How does a small helical protein grip a surface where greasy side chains lie among charged ones? The target here, a DUF302 domain-containing protein from Shewanella, offers leucines and a valine amid many acidic groups and several arginines. A minibinder must cover the nonpolar patches while finding partners for the charges it shields from water.

The target sequence is MHKFNFGCSVELLTNNIAQVTIEPGVEVTLEMLGEFDEYMSQIFNHDYALLVNKRHSYSYSFEAQLCMASQENLRATAVVFYDDNEAHLPPEFSQRRKVDELNIRLFSGINDGNKTAVNWLEEQLSTEKQLELT

The starting binder is MSKSAKAELARRRRRNRSIRRIRFKLVKILRAIRQGKSEEAIEALIERLKNSPAYKDVTDDEFEEKLDEYLDEYGNEYLEEMQEALEEIRQ

The two are predicted to dock like this:
Amino acid sequence: MHKFNFGCSVELLTNNIAQVTIEPGVEVTLEMLGEFDEYMSQIFNHDYALLVNKRHSYSYSFEAQLCMASQENLRATAVVFYDDNEAHLPPEFSQRRKVDELNIRLFSGINDGNKTAVNWLEEQLSTEKQLELT
Amino acid sequence: MSKSAKAELARRRRRNRSIRRIRFKLVKILRAIRQGKSEEAIEALIERLKNSPAYKDVTDDEFEEKLDEYLDEYGNEYLEEMQEALEEIRQ
Repeated sequence: MHKFNFGCSVELLTNNIAQVTIEPGVEVTLEMLGEFDEYMSQIFNHDYALLVNKRHSYSYSFEAQLCMASQENLRATAVVFYDDNEAHLPPEFSQRRKVDELNIRLFSGINDGNKTAVNWLEEQLSTEKQLELT
Repeated sequence: MSKSAKAELARRRRRNRSIRRIRFKLVKILRAIRQGKSEEAIEALIERLKNSPAYKDVTDDEFEEKLDEYLDEYGNEYLEEMQEALEEIRQ
């Protein structure tokens, strides 16, 4: 497990999937994304995916919203939520990033959502590898 | 899906990832300028952008077309500033 001073933790679930947890009330800034990006670039020189554990409420600054999910080898992101208020990506984020066609999906953590999310991420990584080979 | 369609999808996804990567690096440069970082620090960020695989994978026209889509979807002074910074970087 790696812990950033700004209240973000990264734990490897597999050799190509990392779980991210952010402490309550954190606003993720561009600088924090930069630190995160540098770390992920050090540990992954191959395709990987993220499981974002949304157990706590946190937010993104405007610049961070523009730049999240922009890591070099990142292929898919699963967001696992535990509160119905968190069951959707923020409307502003969805609107701003619509053109990006981000590979993000939300899962409810209540009924084995973490396992379902990991399975989906593994499927996405497998699919991305097949697309690269064509 | 046919082999040709799969290949086109793969190229589109790679292009979109590269454009997102360029945007991330460009936003970092804009932040450094606004924070009054040293000329040396800003030049280092620009050098990292220009040497990145993503920057080499996408032409300036391709990036600007995608940026125009952003501006059309929702106009924002920051996105316009990003376009200006790119023009300066190309100089």

All structures and effects on binding are computed, reflecting a prediction model's judgment of the interface, and none is measured. Each variant is compared with the parent sequence, the best design so far, and mutations are always in the binder.

What happens with Arg20Lys + Arg23Lys + Tyr74Trp? The variant ranks about level with the parent sequence. In helix 1, Lys20 leaves the target's Ala69, Asp100 and Leu102 for Ser70, while Lys23 keeps arginine's salt bridge to target Asp100. In helix 4, Trp74 trades the target's Gln95 and Arg96 for Leu66. The binder shifts, so gains and losses may cancel.

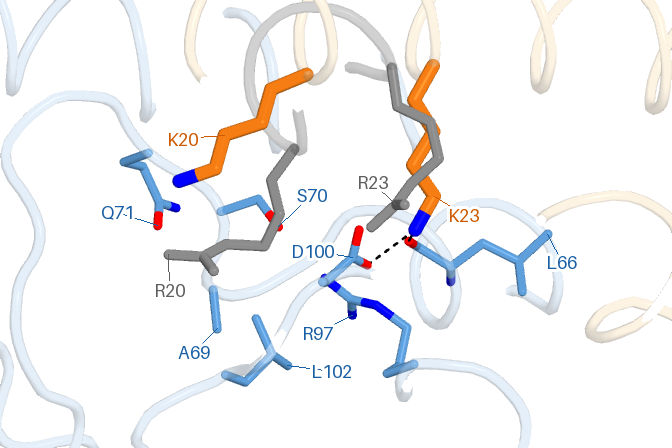
Arg20Lys and Arg23Lys near target Leu66, Ser70 and Asp100, with old side chains gray, new ones orange and target residues blue. Each close-up shows one of several predicted models, with close polar atoms joined by dashes; the text follows the consensus of the predictions, so the two can differ.

How does Lys6Arg + Arg12Glu + Arg23Glu fare? It ranks far lower. Originally Lys6 touches the target's Leu131, while Arg12 and Arg23 pair with its Glu101 and Asp100. The variant cannot be placed reliably, so its contacts are unknown. Putting acids where they would face acids is a plausible cause, though neither reversal is tested alone.

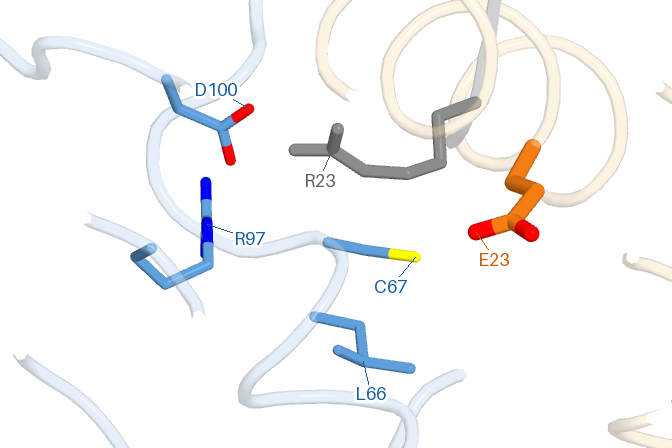
Arg23Glu with target Leu66, Cys67, Arg97 and Asp100.

What does Leu9Arg + Phe24Trp + Tyr70Gln do? The ranking hardly moves. Arg9 gives up leucine's contact with target Leu131. Trp24, in helix 1, keeps most of phenylalanine's seat, exchanging the target's Leu30 for Gln71. Gln70, in helix 4, hydrogen-bonds to the target's Arg96 backbone instead of Asp100. Another large aromatic at 24 seems acceptable in this company.

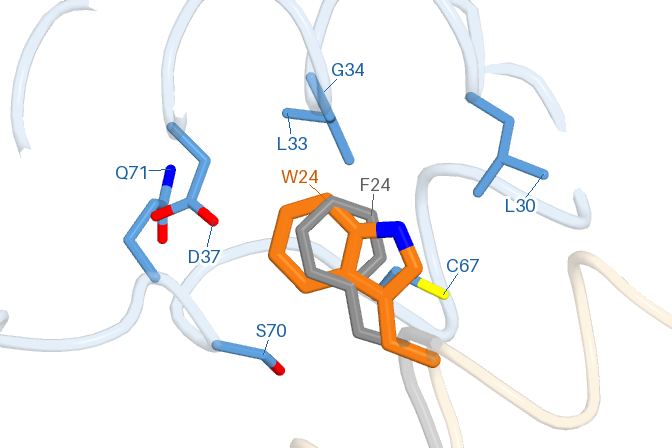
Phe24Trp among target Leu30, Leu33, Asp37, Cys67, Ser70 and Gln71.

Where does Arg17Tyr + Arg23Gly + Glu73Val land? It ranks lower. Tyr17 replaces a salt bridge to target Glu128 with hydrogen bonds to the target's backbone from Gln71 to Asn73. Gly23 has no side chain to reach target Asp100, and Val73 settles against target Arg96. The lost charge pairs may outweigh the new contacts, and glycine may also loosen helix 1.

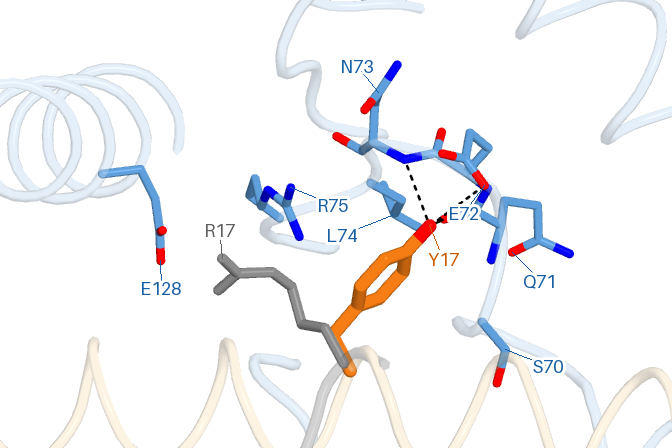
Arg17Tyr near target Gln71, Glu72, Asn73, Arg75 and Glu128.

And Arg17Thr by itself? This ranks lower than the parent sequence. Arg17 lies against the target's Arg75 and bridges to its Glu128, whereas threonine only grazes Gln71 and Arg75. The binder's Arg13 also loses Glu128. A long, positive side chain appears worthwhile here despite the like charge next door.

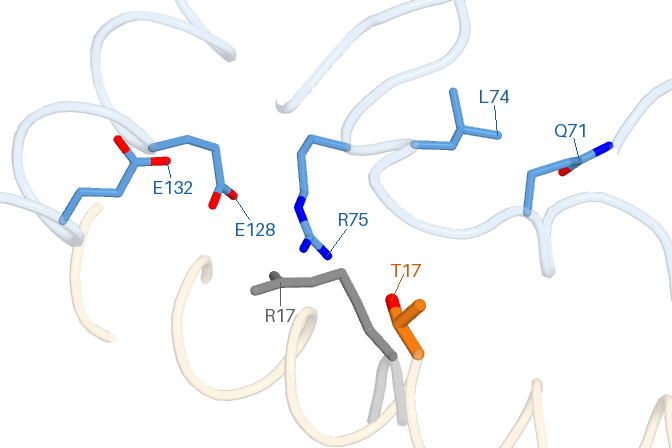
Arg17Thr with target Gln71, Arg75 and Glu128.

What follows from Arg21Phe + Phe24Lys + Arg31Glu, all in helix 1? The variant ranks much lower. Phe21 still touches target Glu72 but cannot form arginine's salt bridges to it and Asp37. Lys24 pairs with Asp37 but leaves the target's Leu30 and Leu33. Glu31 puts a negative charge beside target Glu63, formerly a salt-bridge partner. Any of these could contribute.

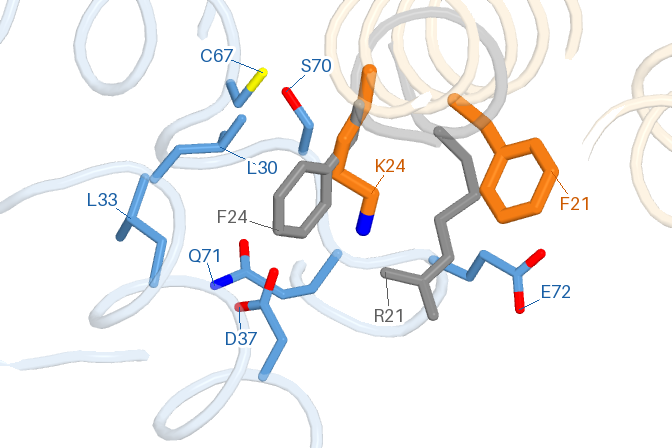
Phe24Lys and Arg21Phe near target Leu30, Leu33, Asp37 and Glu72.

What about Arg23Lys alone? It ranks higher and becomes the parent sequence. Like arginine, lysine bridges to target Asp100, hydrogen-bonds to the Leu66 backbone and sits near Arg97, so its own contacts do not explain the gain. Elsewhere, the binder's Asn16 gains a hydrogen bond to target Glu101 and its Glu73 meets target Arg96, while its Arg20 loses the target's Ala69 backbone.

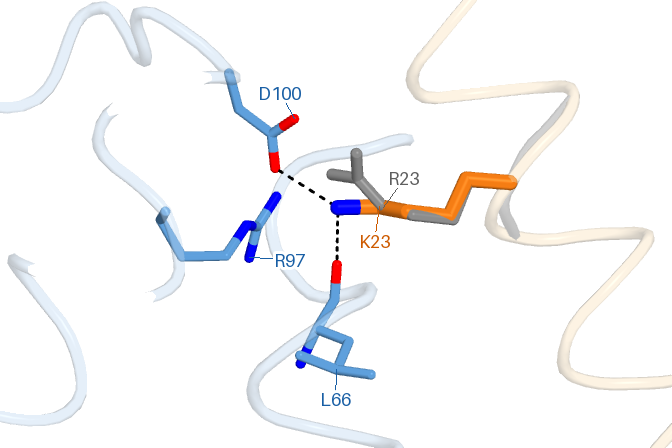
Arg23Lys beside target Leu66, Arg97 and Asp100.

What is the effect of Phe24Val? The design ranks lower. Phenylalanine spans the target's Leu30, Leu33, Asp37, Cys67 and Ser70, but valine reaches only Cys67, and the binder's Arg21 loses its bridge to Asp37. Being nonpolar is apparently not enough, as this spot also seems to need bulk.

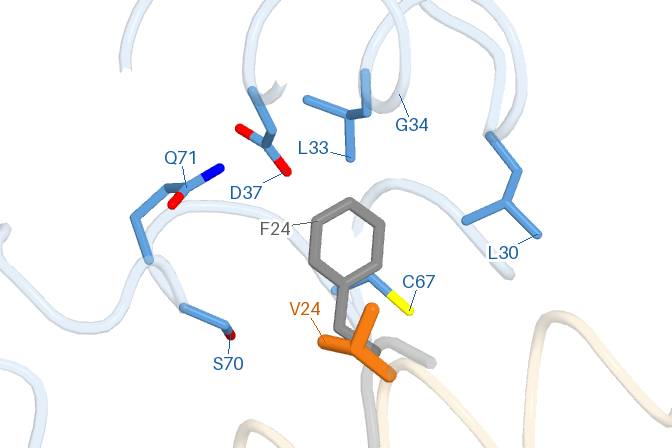
Phe24Val among target Leu30, Leu33, Asp37, Cys67 and Ser70.

How does Arg17Tyr + Lys28Phe + Lys66Glu compare? It ranks far below the parent sequence. Tyr17 hydrogen-bonds to the target's Glu72 and Asn73 but forfeits Glu128. Phe28 adds target Gly34 to lysine's contact with Leu30, and Glu66, in helix 4, lets go of target Val99. The binder moves, with its Lys6 and Leu9 leaving target Leu131. Removing so much positive charge may suit this largely acidic site poorly.

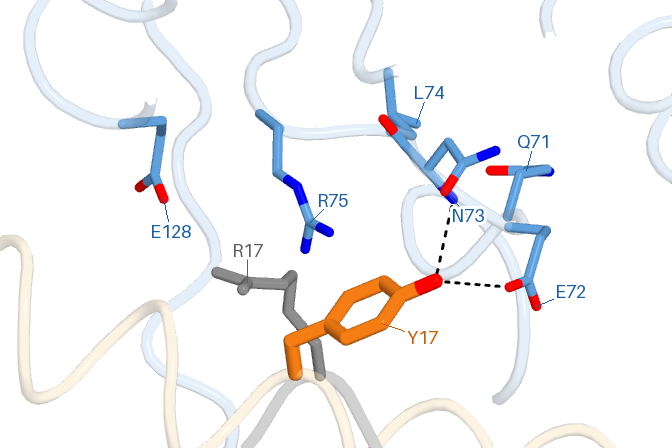
Arg17Tyr near target Glu72, Asn73, Arg75 and Glu128.

What comes of Ala10Phe + Arg20Gln + Lys66Arg? This variant ranks higher and is the new parent sequence. Early in helix 1, alanine touches only target Leu131, while Phe10 covers Thr127 and Glu128 too. Gln20 keeps the hydrogen bond to the target's Asp100 backbone, though it loses Leu102. Arg66 stays against target Val99 and gains a salt bridge to Asp100. Broader packing and the new charge pair could both help, but the credit cannot be divided.

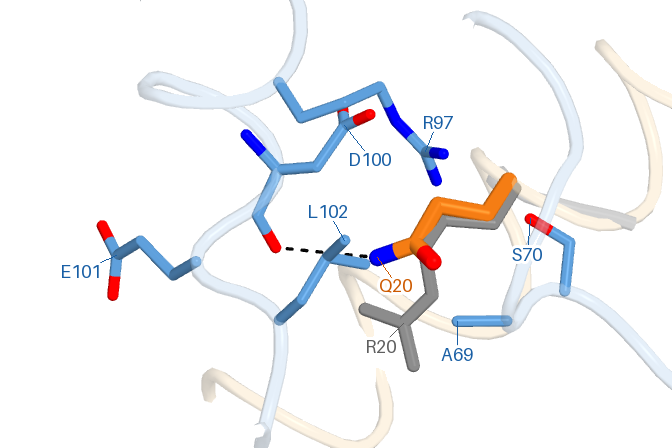
Arg20Gln with target Arg97, Asp100, Glu101 and Leu102.

What does Val27Ile, in helix 1, change? The rank is essentially unchanged. Isoleucine keeps valine's contacts with the target's Leu30, Glu63 and Cys67 and also reaches Leu66. There seems to be room for the extra carbon, but no clear reward.

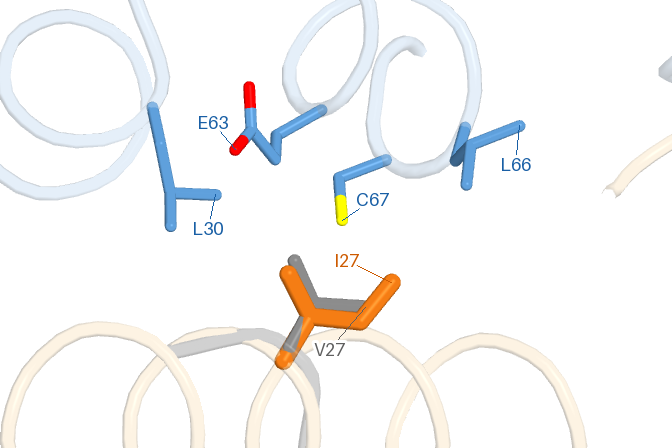
Val27Ile among target Leu30, Glu63, Leu66 and Cys67.

How about its neighbor, Lys28Leu? The variant ranks lower. Leucine retains target Leu30 and adds Gly34, while the binder's Tyr78 loses target Phe62. The local contacts do not account for the drop. Lysine may be useful because its carbon chain can touch Leu30 while its charge suits the acidic surroundings.

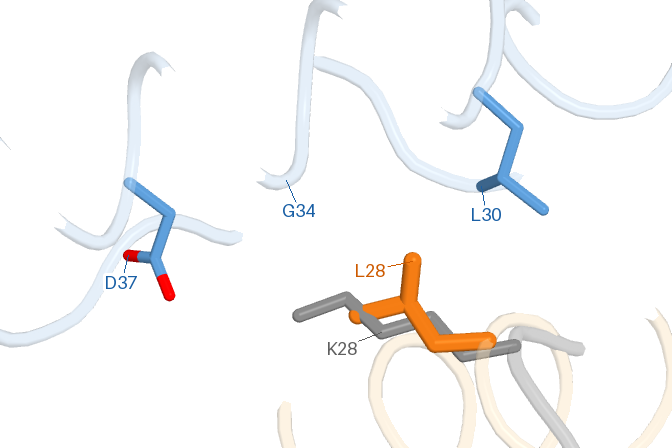
Lys28Leu near target Leu30, Gly34 and Asp37.

Where does Arg31His + Glu73Gly + Tyr74Trp rank? It stays roughly even with the parent sequence. His31 remains against target Leu30 but replaces salt bridges to the target's Glu31 and Glu63 with a hydrogen bond to Glu31. Gly73 loses target Gln95 and bonds to Arg96 through its backbone. Trp74 rests on target Leu66, as tyrosine does. Arginine at 31 thus looks dispensable in this combination.

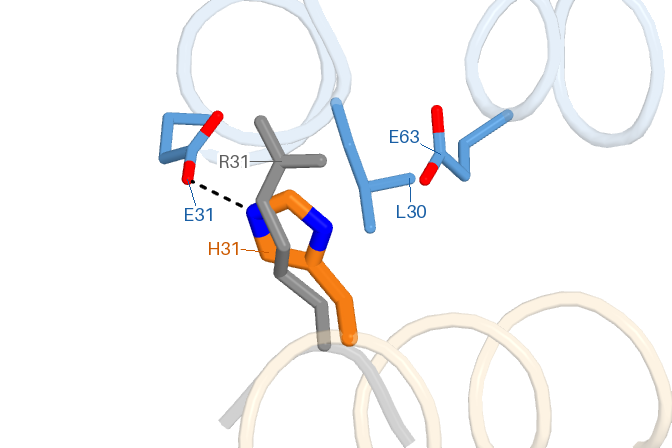
Arg31His with target Leu30, Glu31 and Glu63.

What results from Arg21His + Lys28Glu + Glu73Arg? The design ranks much lower. His21 hydrogen-bonds to the target's backbone but loses the salt bridges to its Asp37 and Glu72. Glu28 still touches target Leu30, now with the opposite charge. Arg73 leaves the target's Gln95 and Arg96 and sits near its positive Lys98. Poorer charge matching is a likely explanation, though no single culprit is isolated.

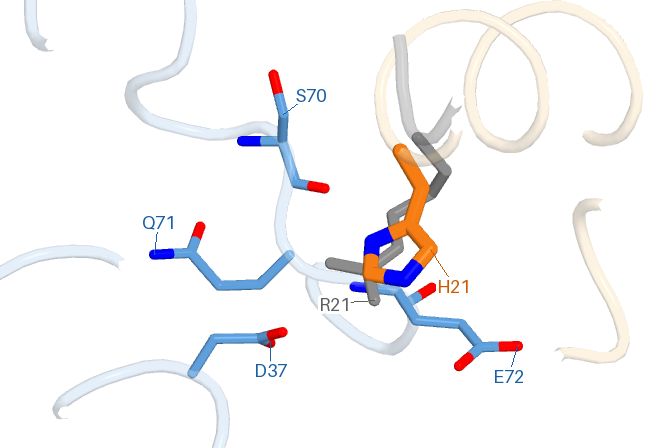
Arg21His beside target Asp37, Ser70, Gln71 and Glu72.

What happens under Val27Ile + Tyr74Trp + Leu79Thr? It ranks lower. Ile27 again adds target Leu66, and Trp74 keeps Leu66 while gaining target Arg96. Position 79, in helix 5, makes no lasting target contact with either side chain. The contacts offer little explanation. Since the other mutations appear in variants that hold their rank, threonine may be unsettling the binder's own fold, but that is untested.

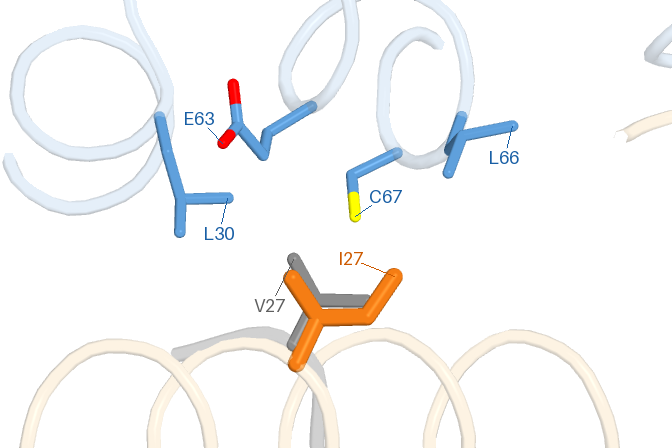
Val27Ile near target Leu30, Glu63, Leu66 and Cys67.

How does Arg21Asn + Lys23Gly + Phe24Trp turn out? It ranks far lower. Asn21 hydrogen-bonds to target Asp37 but loses Glu72, and Gly23 abandons the target's Asp100 and Leu66. The binder shifts, and Trp24 gains target Gly34 while losing Leu33 and Ser70. Because tryptophan is tolerated in an earlier variant, suspicion falls more on the missing positive charges.

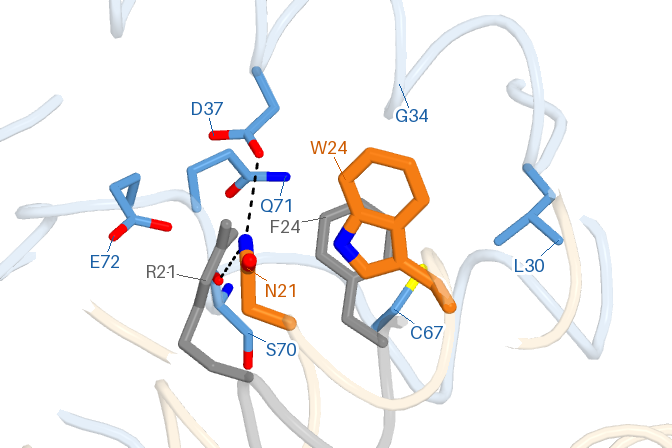
Phe24Trp and Arg21Asn with target Leu30, Gly34, Asp37, Cys67 and Glu72.

What does Ala7Ser + Arg31His + Tyr70Gln give? The variant ranks far beneath the parent sequence. Ser7, like alanine, only brushes target Leu131. His31 again gives up its salt bridges, while Gln70 keeps the target's Val99 and Asp100 and adds the Arg96 backbone. The binder's Lys28 and Tyr74 lose target Leu30 and Leu66, respectively. The contacts do not explain so large a fall, and substitutions tolerated in other settings may combine badly.

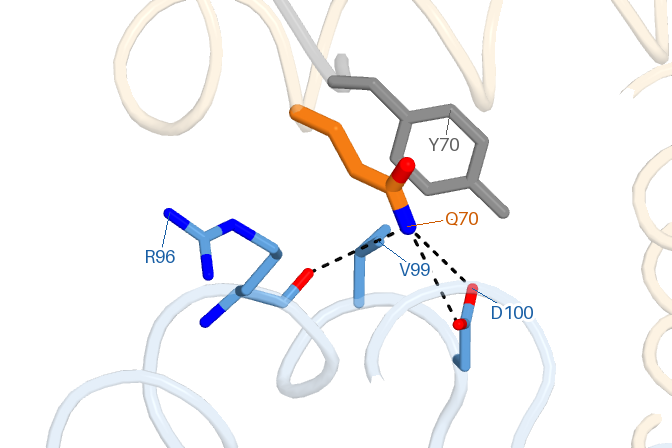
Tyr70Gln beside target Arg96, Val99 and Asp100.

The best design overall carries Ala10Phe + Arg20Gln + Arg23Lys + Lys66Arg. It ranks higher than the start, and its interface is predicted with confidence.

Its sequence is MSKSAKAELFRRRRRNRSIQRIKFKLVKILRAIRQGKSEEAIEALIERLKNSPAYKDVTDDEFEERLDEYLDEYGNEYLEEMQEALEEIRQ

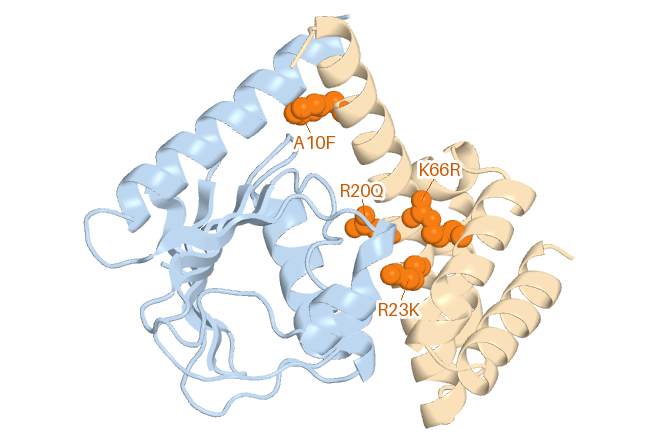
The whole final complex, with the target pale blue, the binder pale orange and side chains that differ from the start as orange spheres.

What, then, does this target want? The predictions favor a binder whose helix 1 places a large aromatic at 24, over the target's Leu30, Leu33 and Cys67, with valine or isoleucine at 27. Around these they favor long, positive side chains: Arg17 toward target Glu128, lysine at 23 toward Asp100, and lysine at 28 beside Leu30. Arg21, facing the target's Asp37 and Glu72, also looks worth keeping, though it is never changed alone. Phe10, Gln20 and Arg66 are favored as a set, covering the target's Leu131 region and engaging its Asp100.

The predictions disfavor shrinking 17 or 24 and replacing Lys28 with leucine. Less directly, they argue against glycine at 23 and against acids facing the target's acids. An added contact is no guarantee of stronger predicted binding, and a mutation tolerated in one variant needs checking again in another.